A surface that mixes exposed hydrocarbon with charged side chains poses a double problem: a binder has to shield the greasy parts from water while leaving each charge either solvated or paired. The target here, a YbjN domain-containing protein from a Leptospiraceae bacterium, offers such a site, built mostly from helices and a loop. Every structure and outcome below is computed from a predicted interface, and none is measured.

Target sequence: MSISMQKVQRFCRELELELTADSDGGFLFQYDSALLHIQAQQPEGSPEEFIQITCLVAHAVPASAELCAELLEHNAGLPFGAFALLNGNIILRQTLLGGEHIDIDEFRITFFAMAIAADRFDDMIVKRYGGRRAIDLIKEHGRLDFAWAL

Starting minibinder, 69 residues: SDDRPPSKREERDLFKEAFDFVYAFGMAGNPELVAIAMDAMAAIGSDGVRLRRIVNALRRDPEVRRIMQ

Folding the sequences together gives this model.
């Protein structure tokens, strides 16, 4: 486990957040209807580690110009993270410097802000545009593997 | 004023409200109010009393009320 992921585990213990392991070596956290995935990456040959936080907001959503415009408008108001389309899914994503650069203050506000944003918008998006929320997939399959869903 | 720390549930509800303020103030183009609401958000998990104090102040601010209507 990387230094960045060891720090994430420590931060989550301090914040009393319960993580579960994902099959890809990352961690999962369920916040109400939203599912967050946290994974450290270090590109080959790079001295830098990065922490990528990804929320699955809506699974298998048909793309449309109206949906894309709405997501871009939301991005203007988001304090952390941005909506994106990935393989037919709507996600929120934020990348942080890891290793010695990440501290609990930056992790804490980013993590909670993204969890709130994903939970706030997932019902509205699914109602208007279709697709499934992360919590609905978990209910149907008992558990959600982030690599499977994306 | 109430100096007792909020419960974890109360703290999360206050954070959600601070988030809504940041979103609304950003969309309204008011960077000073964004900074205040962001300061409230930064208190999550470390200073719940500060989080509550800032959110309460924003709730009562006349300019905030105009933006949120």

The binder's first helix lays F15, K16, F19 and V22 across a patch made of target P79, F112, A113, I116 and A117. On that same helix, K8 and D20 form salt bridges with target E16 and R120, and Y23 hydrogen bonds to target H74. The second helix contributes M38 and M41, and the following loop adds I44. This sequence is the current lead to begin with.

The first design combines F15V and G45E, and against the current lead it computes as roughly flat for binding. Binder F15 covers target F112, A113 and I116, whereas valine reaches only I116. In the binder's loop, the new glutamate lies against target R108 and F112, where glycine only grazes R108. Loss and gain may cancel, but other contacts shift too, and neither edit is tested alone or kept.

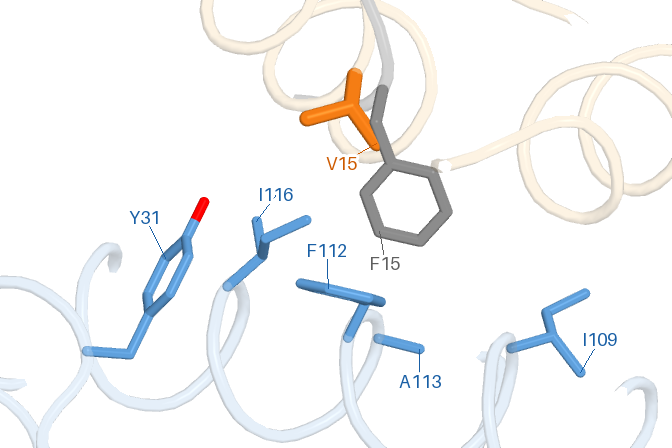
F15V near target F112, A113 and I116, with the old side chain in gray, the new one in orange and target residues in blue. Dashes in these pictures mark polar contacts in a single prediction; the description keeps to bonds found in a majority of the models.

The M38Q design gives a loss in predicted affinity. On the binder's second helix, methionine rests against target P79 and F80. The glutamine cannot be placed reliably, though a polar amide is plausibly a poor partner for those nonpolar rings.

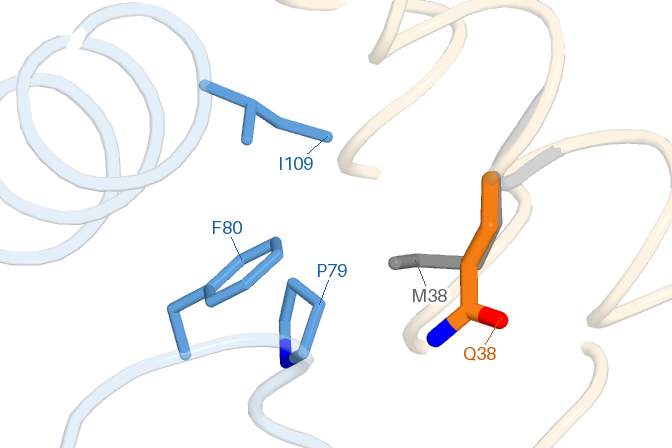
M38Q beside target P79, F80 and I109.

With M27R, the modelled complex seems more tightly bound. This first-helix methionine touches target A76 and G77. Arginine keeps both contacts and also reaches target E73, forming a salt bridge with its side chain and a hydrogen bond to its backbone. That pairing likely explains the gain, and the design becomes the current lead.

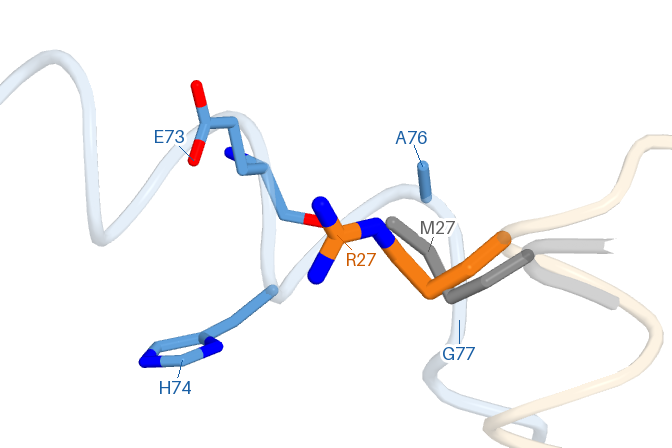
M27R with target E73, H74, A76 and G77.

The binder is next changed by D20T and M41I, and what follows is a large impairment of predicted binding. In the current lead, D20 pairs with target R120, while M41 lies among target P79, I109 and A113. Threonine removes the charge and isoleucine is shorter and branched, so either could be responsible. No dependable structure emerges to settle it.

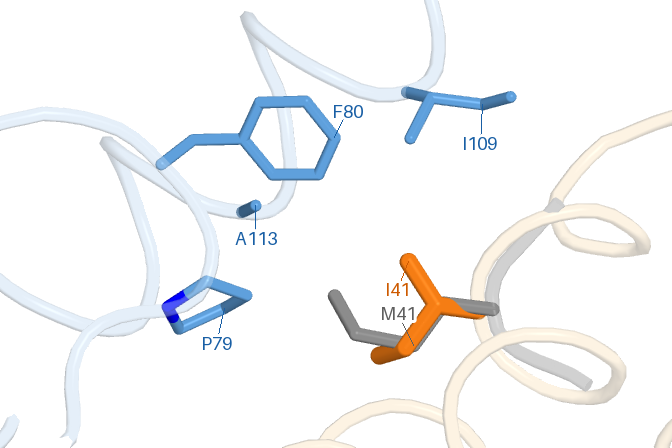
M41I among target P79, F80, I109 and A113.

Introducing M41A and I44V is predicted to lower binding. Alanine gives up the methionine's packing and just brushes target I109. Valine retains the backbone hydrogen bond to target R108, but leans on target F112 instead of R108. Binder R27 also loses its polar links to target E73, and new polar contacts elsewhere apparently fail to compensate. The cost cannot be assigned to one edit.

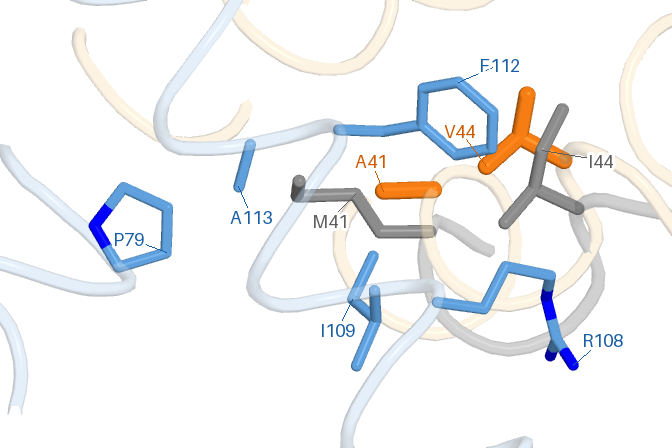
I44V and M41A with target P79, R108, I109, F112 and A113.

Computed against the current lead, R12A is positive for binding and is carried forward. The arginine, on the binder's first helix, only skims target Y31, and alanine makes no lasting contact. The contacts do not explain this improvement.

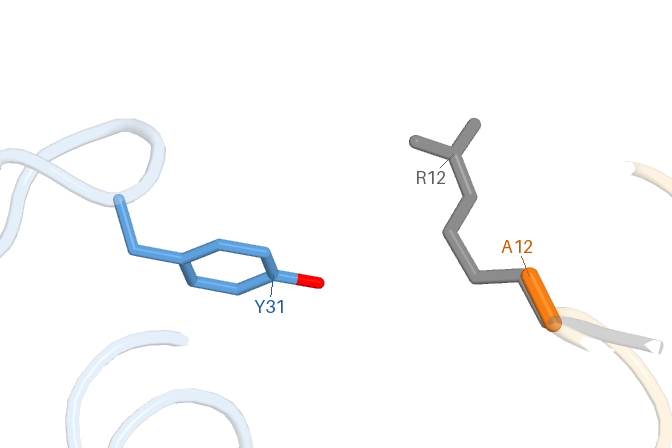
R12A near target Y31.

The I44F design brings a gain in predicted affinity. In the current lead, this loop isoleucine sits against target R108 and hydrogen bonds to it through the backbone. Phenylalanine does the same and also meets target F112, so its broad ring probably buries more nonpolar surface. This design is now the current lead.

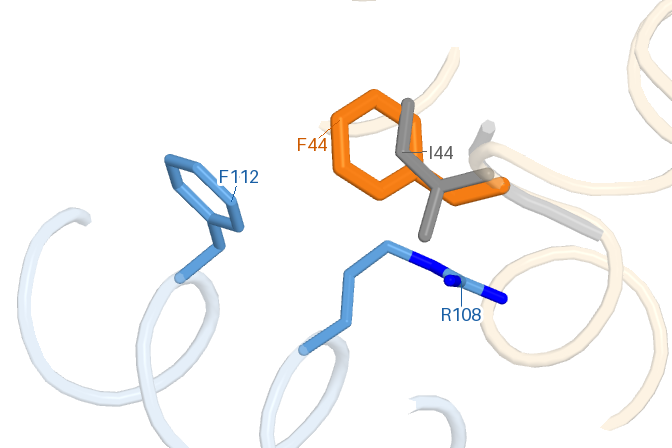
I44F beside target R108 and F112.

With F44L, the predicted complex seems about as tightly bound. Leucine preserves the backbone hydrogen bond and the packing against target R108 and F112, suggesting that nonpolar reach matters more here than aromaticity. The current lead keeps F44.

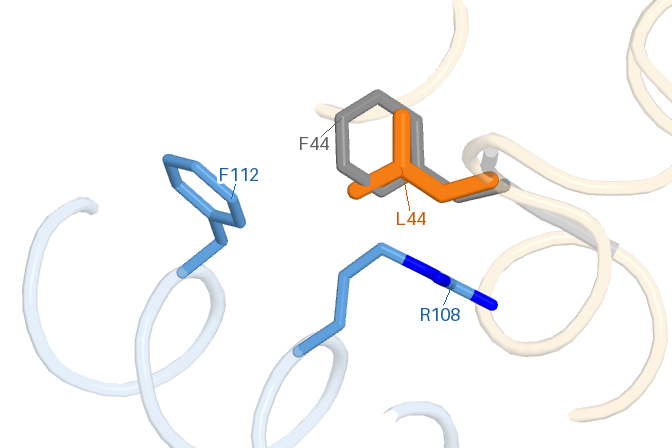
F44L beside target R108 and F112.

Changing the binder by G26A has little net effect on computed binding. Glycine in this part of the first helix hardly meets target A76 and G77. The added methyl settles against G77, but binder R27 loses its hydrogen bond to the backbone of target E73, perhaps an even trade. The glycine stays.

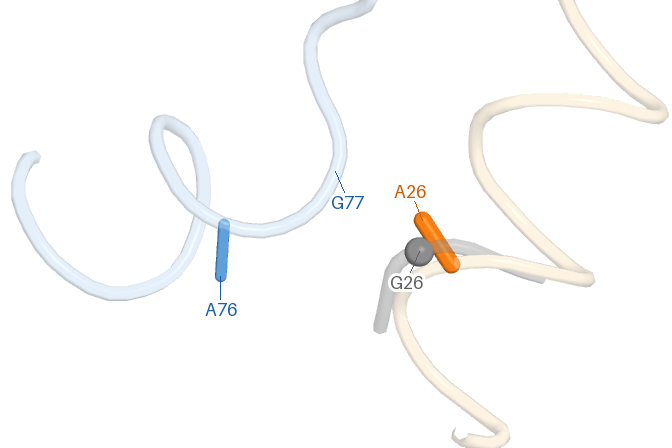
G26A next to target A76 and G77.

Introducing R27Y is expected to lower binding sharply. Tyrosine still touches target E73, but the arginine's salt bridge, hydrogen bond and contact with target G77 all disappear. Bulk alone seems a poor substitute for a positive charge facing this glutamate.

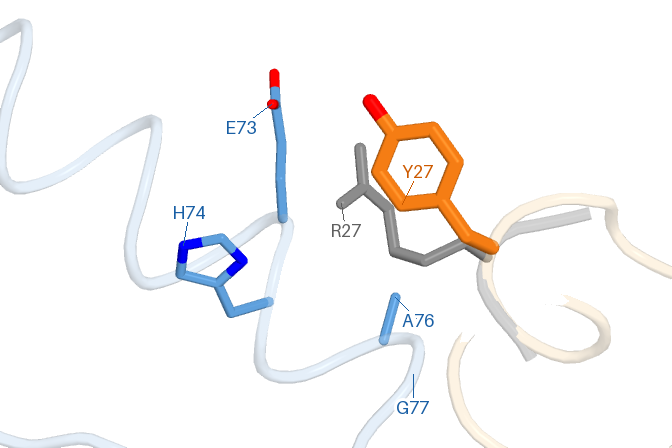
R27Y with target E73, H74, A76 and G77.

Together, A12M and S46T compute as positive for binding, and both enter the current lead. Methionine reaches target F112 from a position where alanine has no stable partner. In the binder's loop, threonine grazes target D105 as well as the R108 that serine already brushes. The methionine contact is the more visible change, but this design does not separate the two edits.

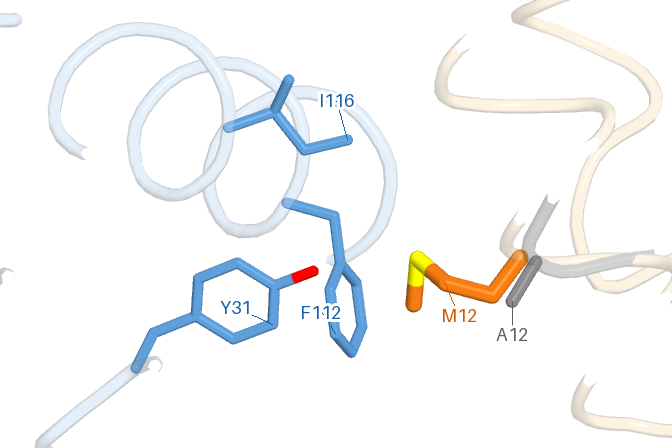
A12M near target Y31, F112 and I116.

The M12V design shows a loss in predicted affinity. Valine falls short of target F112, and binder F15 also loses its contact with target I109. Since binder T46 is unchanged, this supports a contribution from the methionine itself, probably through its length.

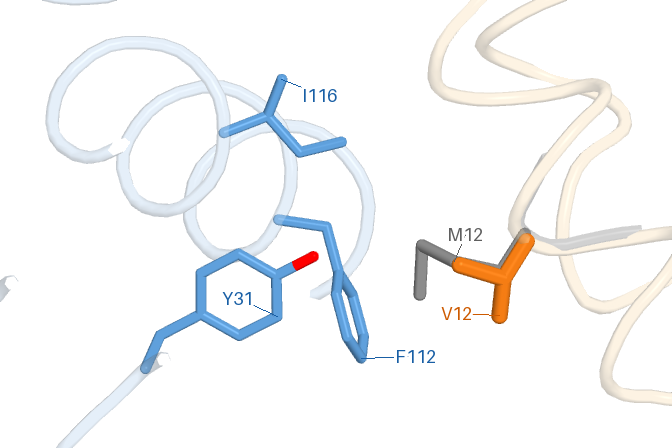
M12V near target Y31, F112 and I116.

With M12W and Y23S, the modelled complex seems far more loosely bound. Tryptophan keeps the contact with target F112 and adds Y31 and I116. Serine, however, surrenders the tyrosine's hydrogen bond to target H74 and its packing against H74, G77 and F121, leaving only a faint touch on G77. Binder R27 loses some of its hold too. Removing the tyrosine is the likelier cause, although the tryptophan is never assessed alone.

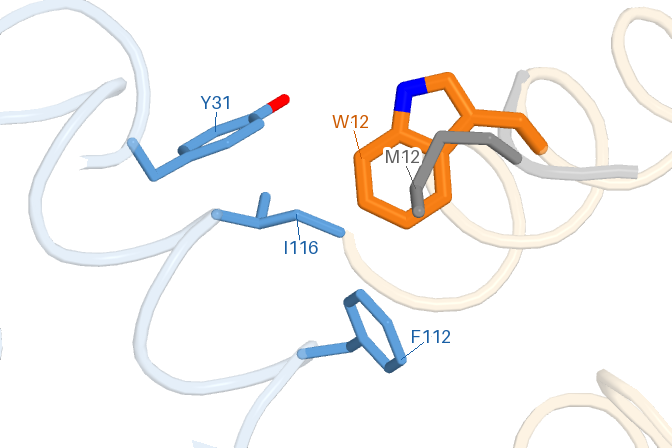
M12W with target Y31, F112 and I116.

The binder is changed by F44V, and predicted binding is impaired. The backbone hydrogen bond to target R108 survives, as it needs no particular side chain, but the packing against target R108 and F112 is gone. Valine appears too short to do what phenylalanine and leucine do here.

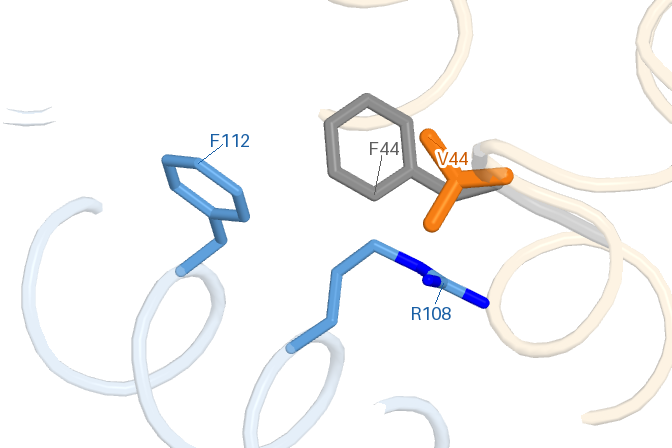
F44V beside target R108 and F112.

Introducing M12L should, by the prediction, leave binding essentially intact. Leucine makes only glancing contact with target F112, yet fares about as well as methionine, so close packing on that ring cannot be the whole story at this position. The current lead retains M12.

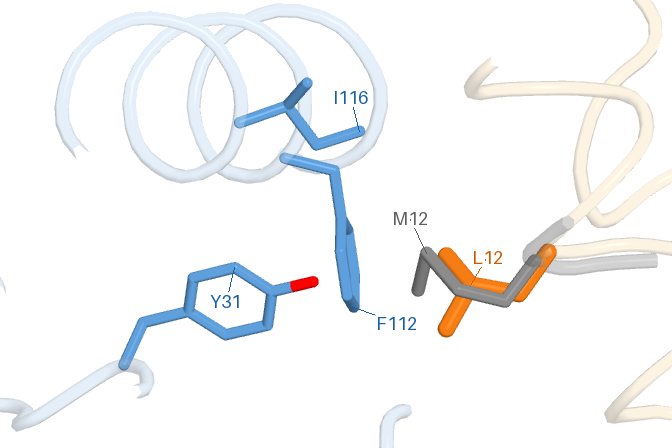
M12L near target Y31, F112 and I116.

Computed against the current lead, K16L is negative for binding. Both side chains reach from the binder's first helix to target I116, so the contacts offer no explanation. Lysine's charge or flexibility may matter.

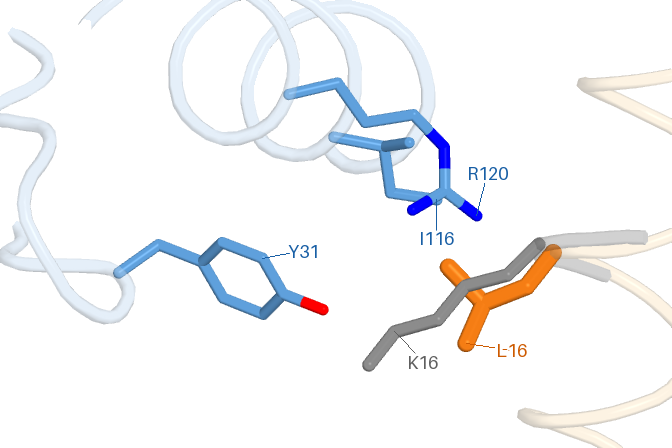
K16L with target Y31, I116 and R120.

The R27E design yields a large loss in predicted affinity. Where arginine engages target E73 and G77, glutamate holds no stable contact. Repulsion from the like charge of E73 is a reasonable inference, although the neutral tyrosine's result suggests that losing the arginine is already costly.

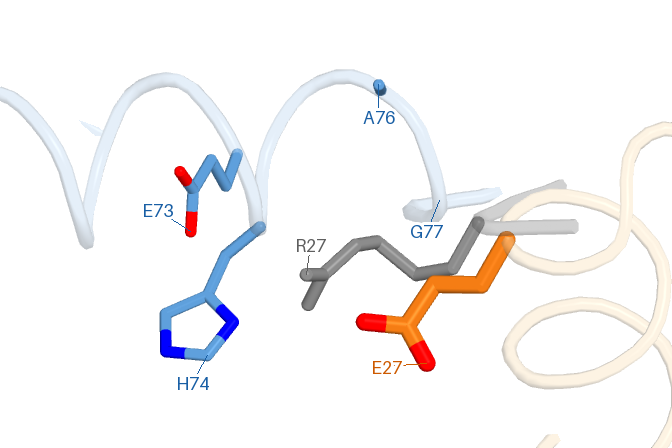
R27E with target E73, H74, A76 and G77.

With D20E, the computed complex seems about as tightly bound. Glutamate maintains the salt bridge to target R120 and adds some packing against it, without evident benefit. Either acid seems to serve, and the binder keeps D20.

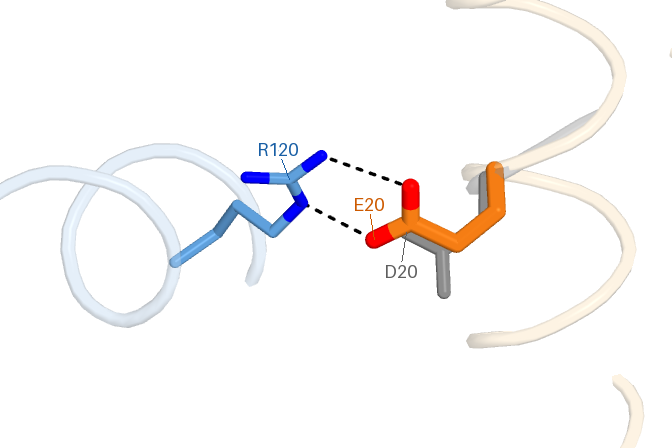
D20E beside target R120.

The best design overall is the lead established by A12M and S46T. It differs from the start by R12M, M27R, I44F and S46T, and is predicted to bind far better, with a confidently modelled interface.

Final sequence: SDDRPPSKREEMDLFKEAFDFVYAFGRAGNPELVAIAMDAMAAFGTDGVRLRRIVNALRRDPEVRRIMQ

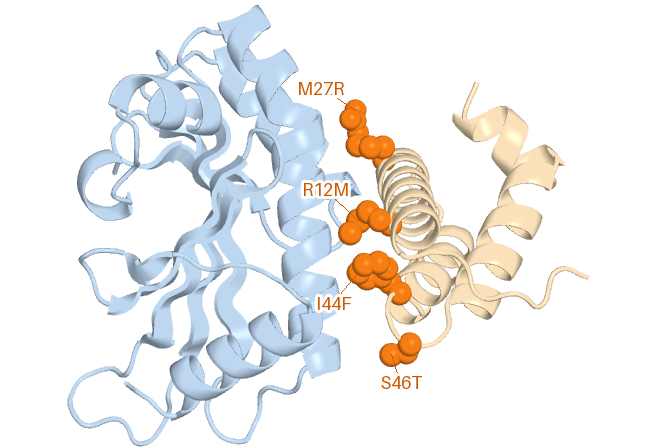
The whole final complex, with the target in pale blue, the binder in pale orange and side chains that differ from the start as orange spheres.

The predictions favor a binder that covers the target's nonpolar patch, from P79 and F80 across to F112 and I116, with sizeable hydrophobic side chains. Binder F15, F19, V22, M38 and M41 supply that cover, though F19 and V22 are never varied and F15V is tolerated alongside G45E. Near target F112, binder position 44 does best with phenylalanine or leucine, and position 12 with methionine or leucine.

Around that patch, the predictions favor matched polar partners, most clearly arginine at binder position 27 facing target E73. The preferred designs also keep an acid at 20 for target R120, K8 for target E16, Y23 for target H74, and lysine at 16. They argue against giving the binder tyrosine or glutamate at 27, glutamine at 38, leucine at 16, or valine at 12 or 44. Shortening binder Y23 or M41, or neutralizing D20, also looks risky, although that evidence comes only from paired edits.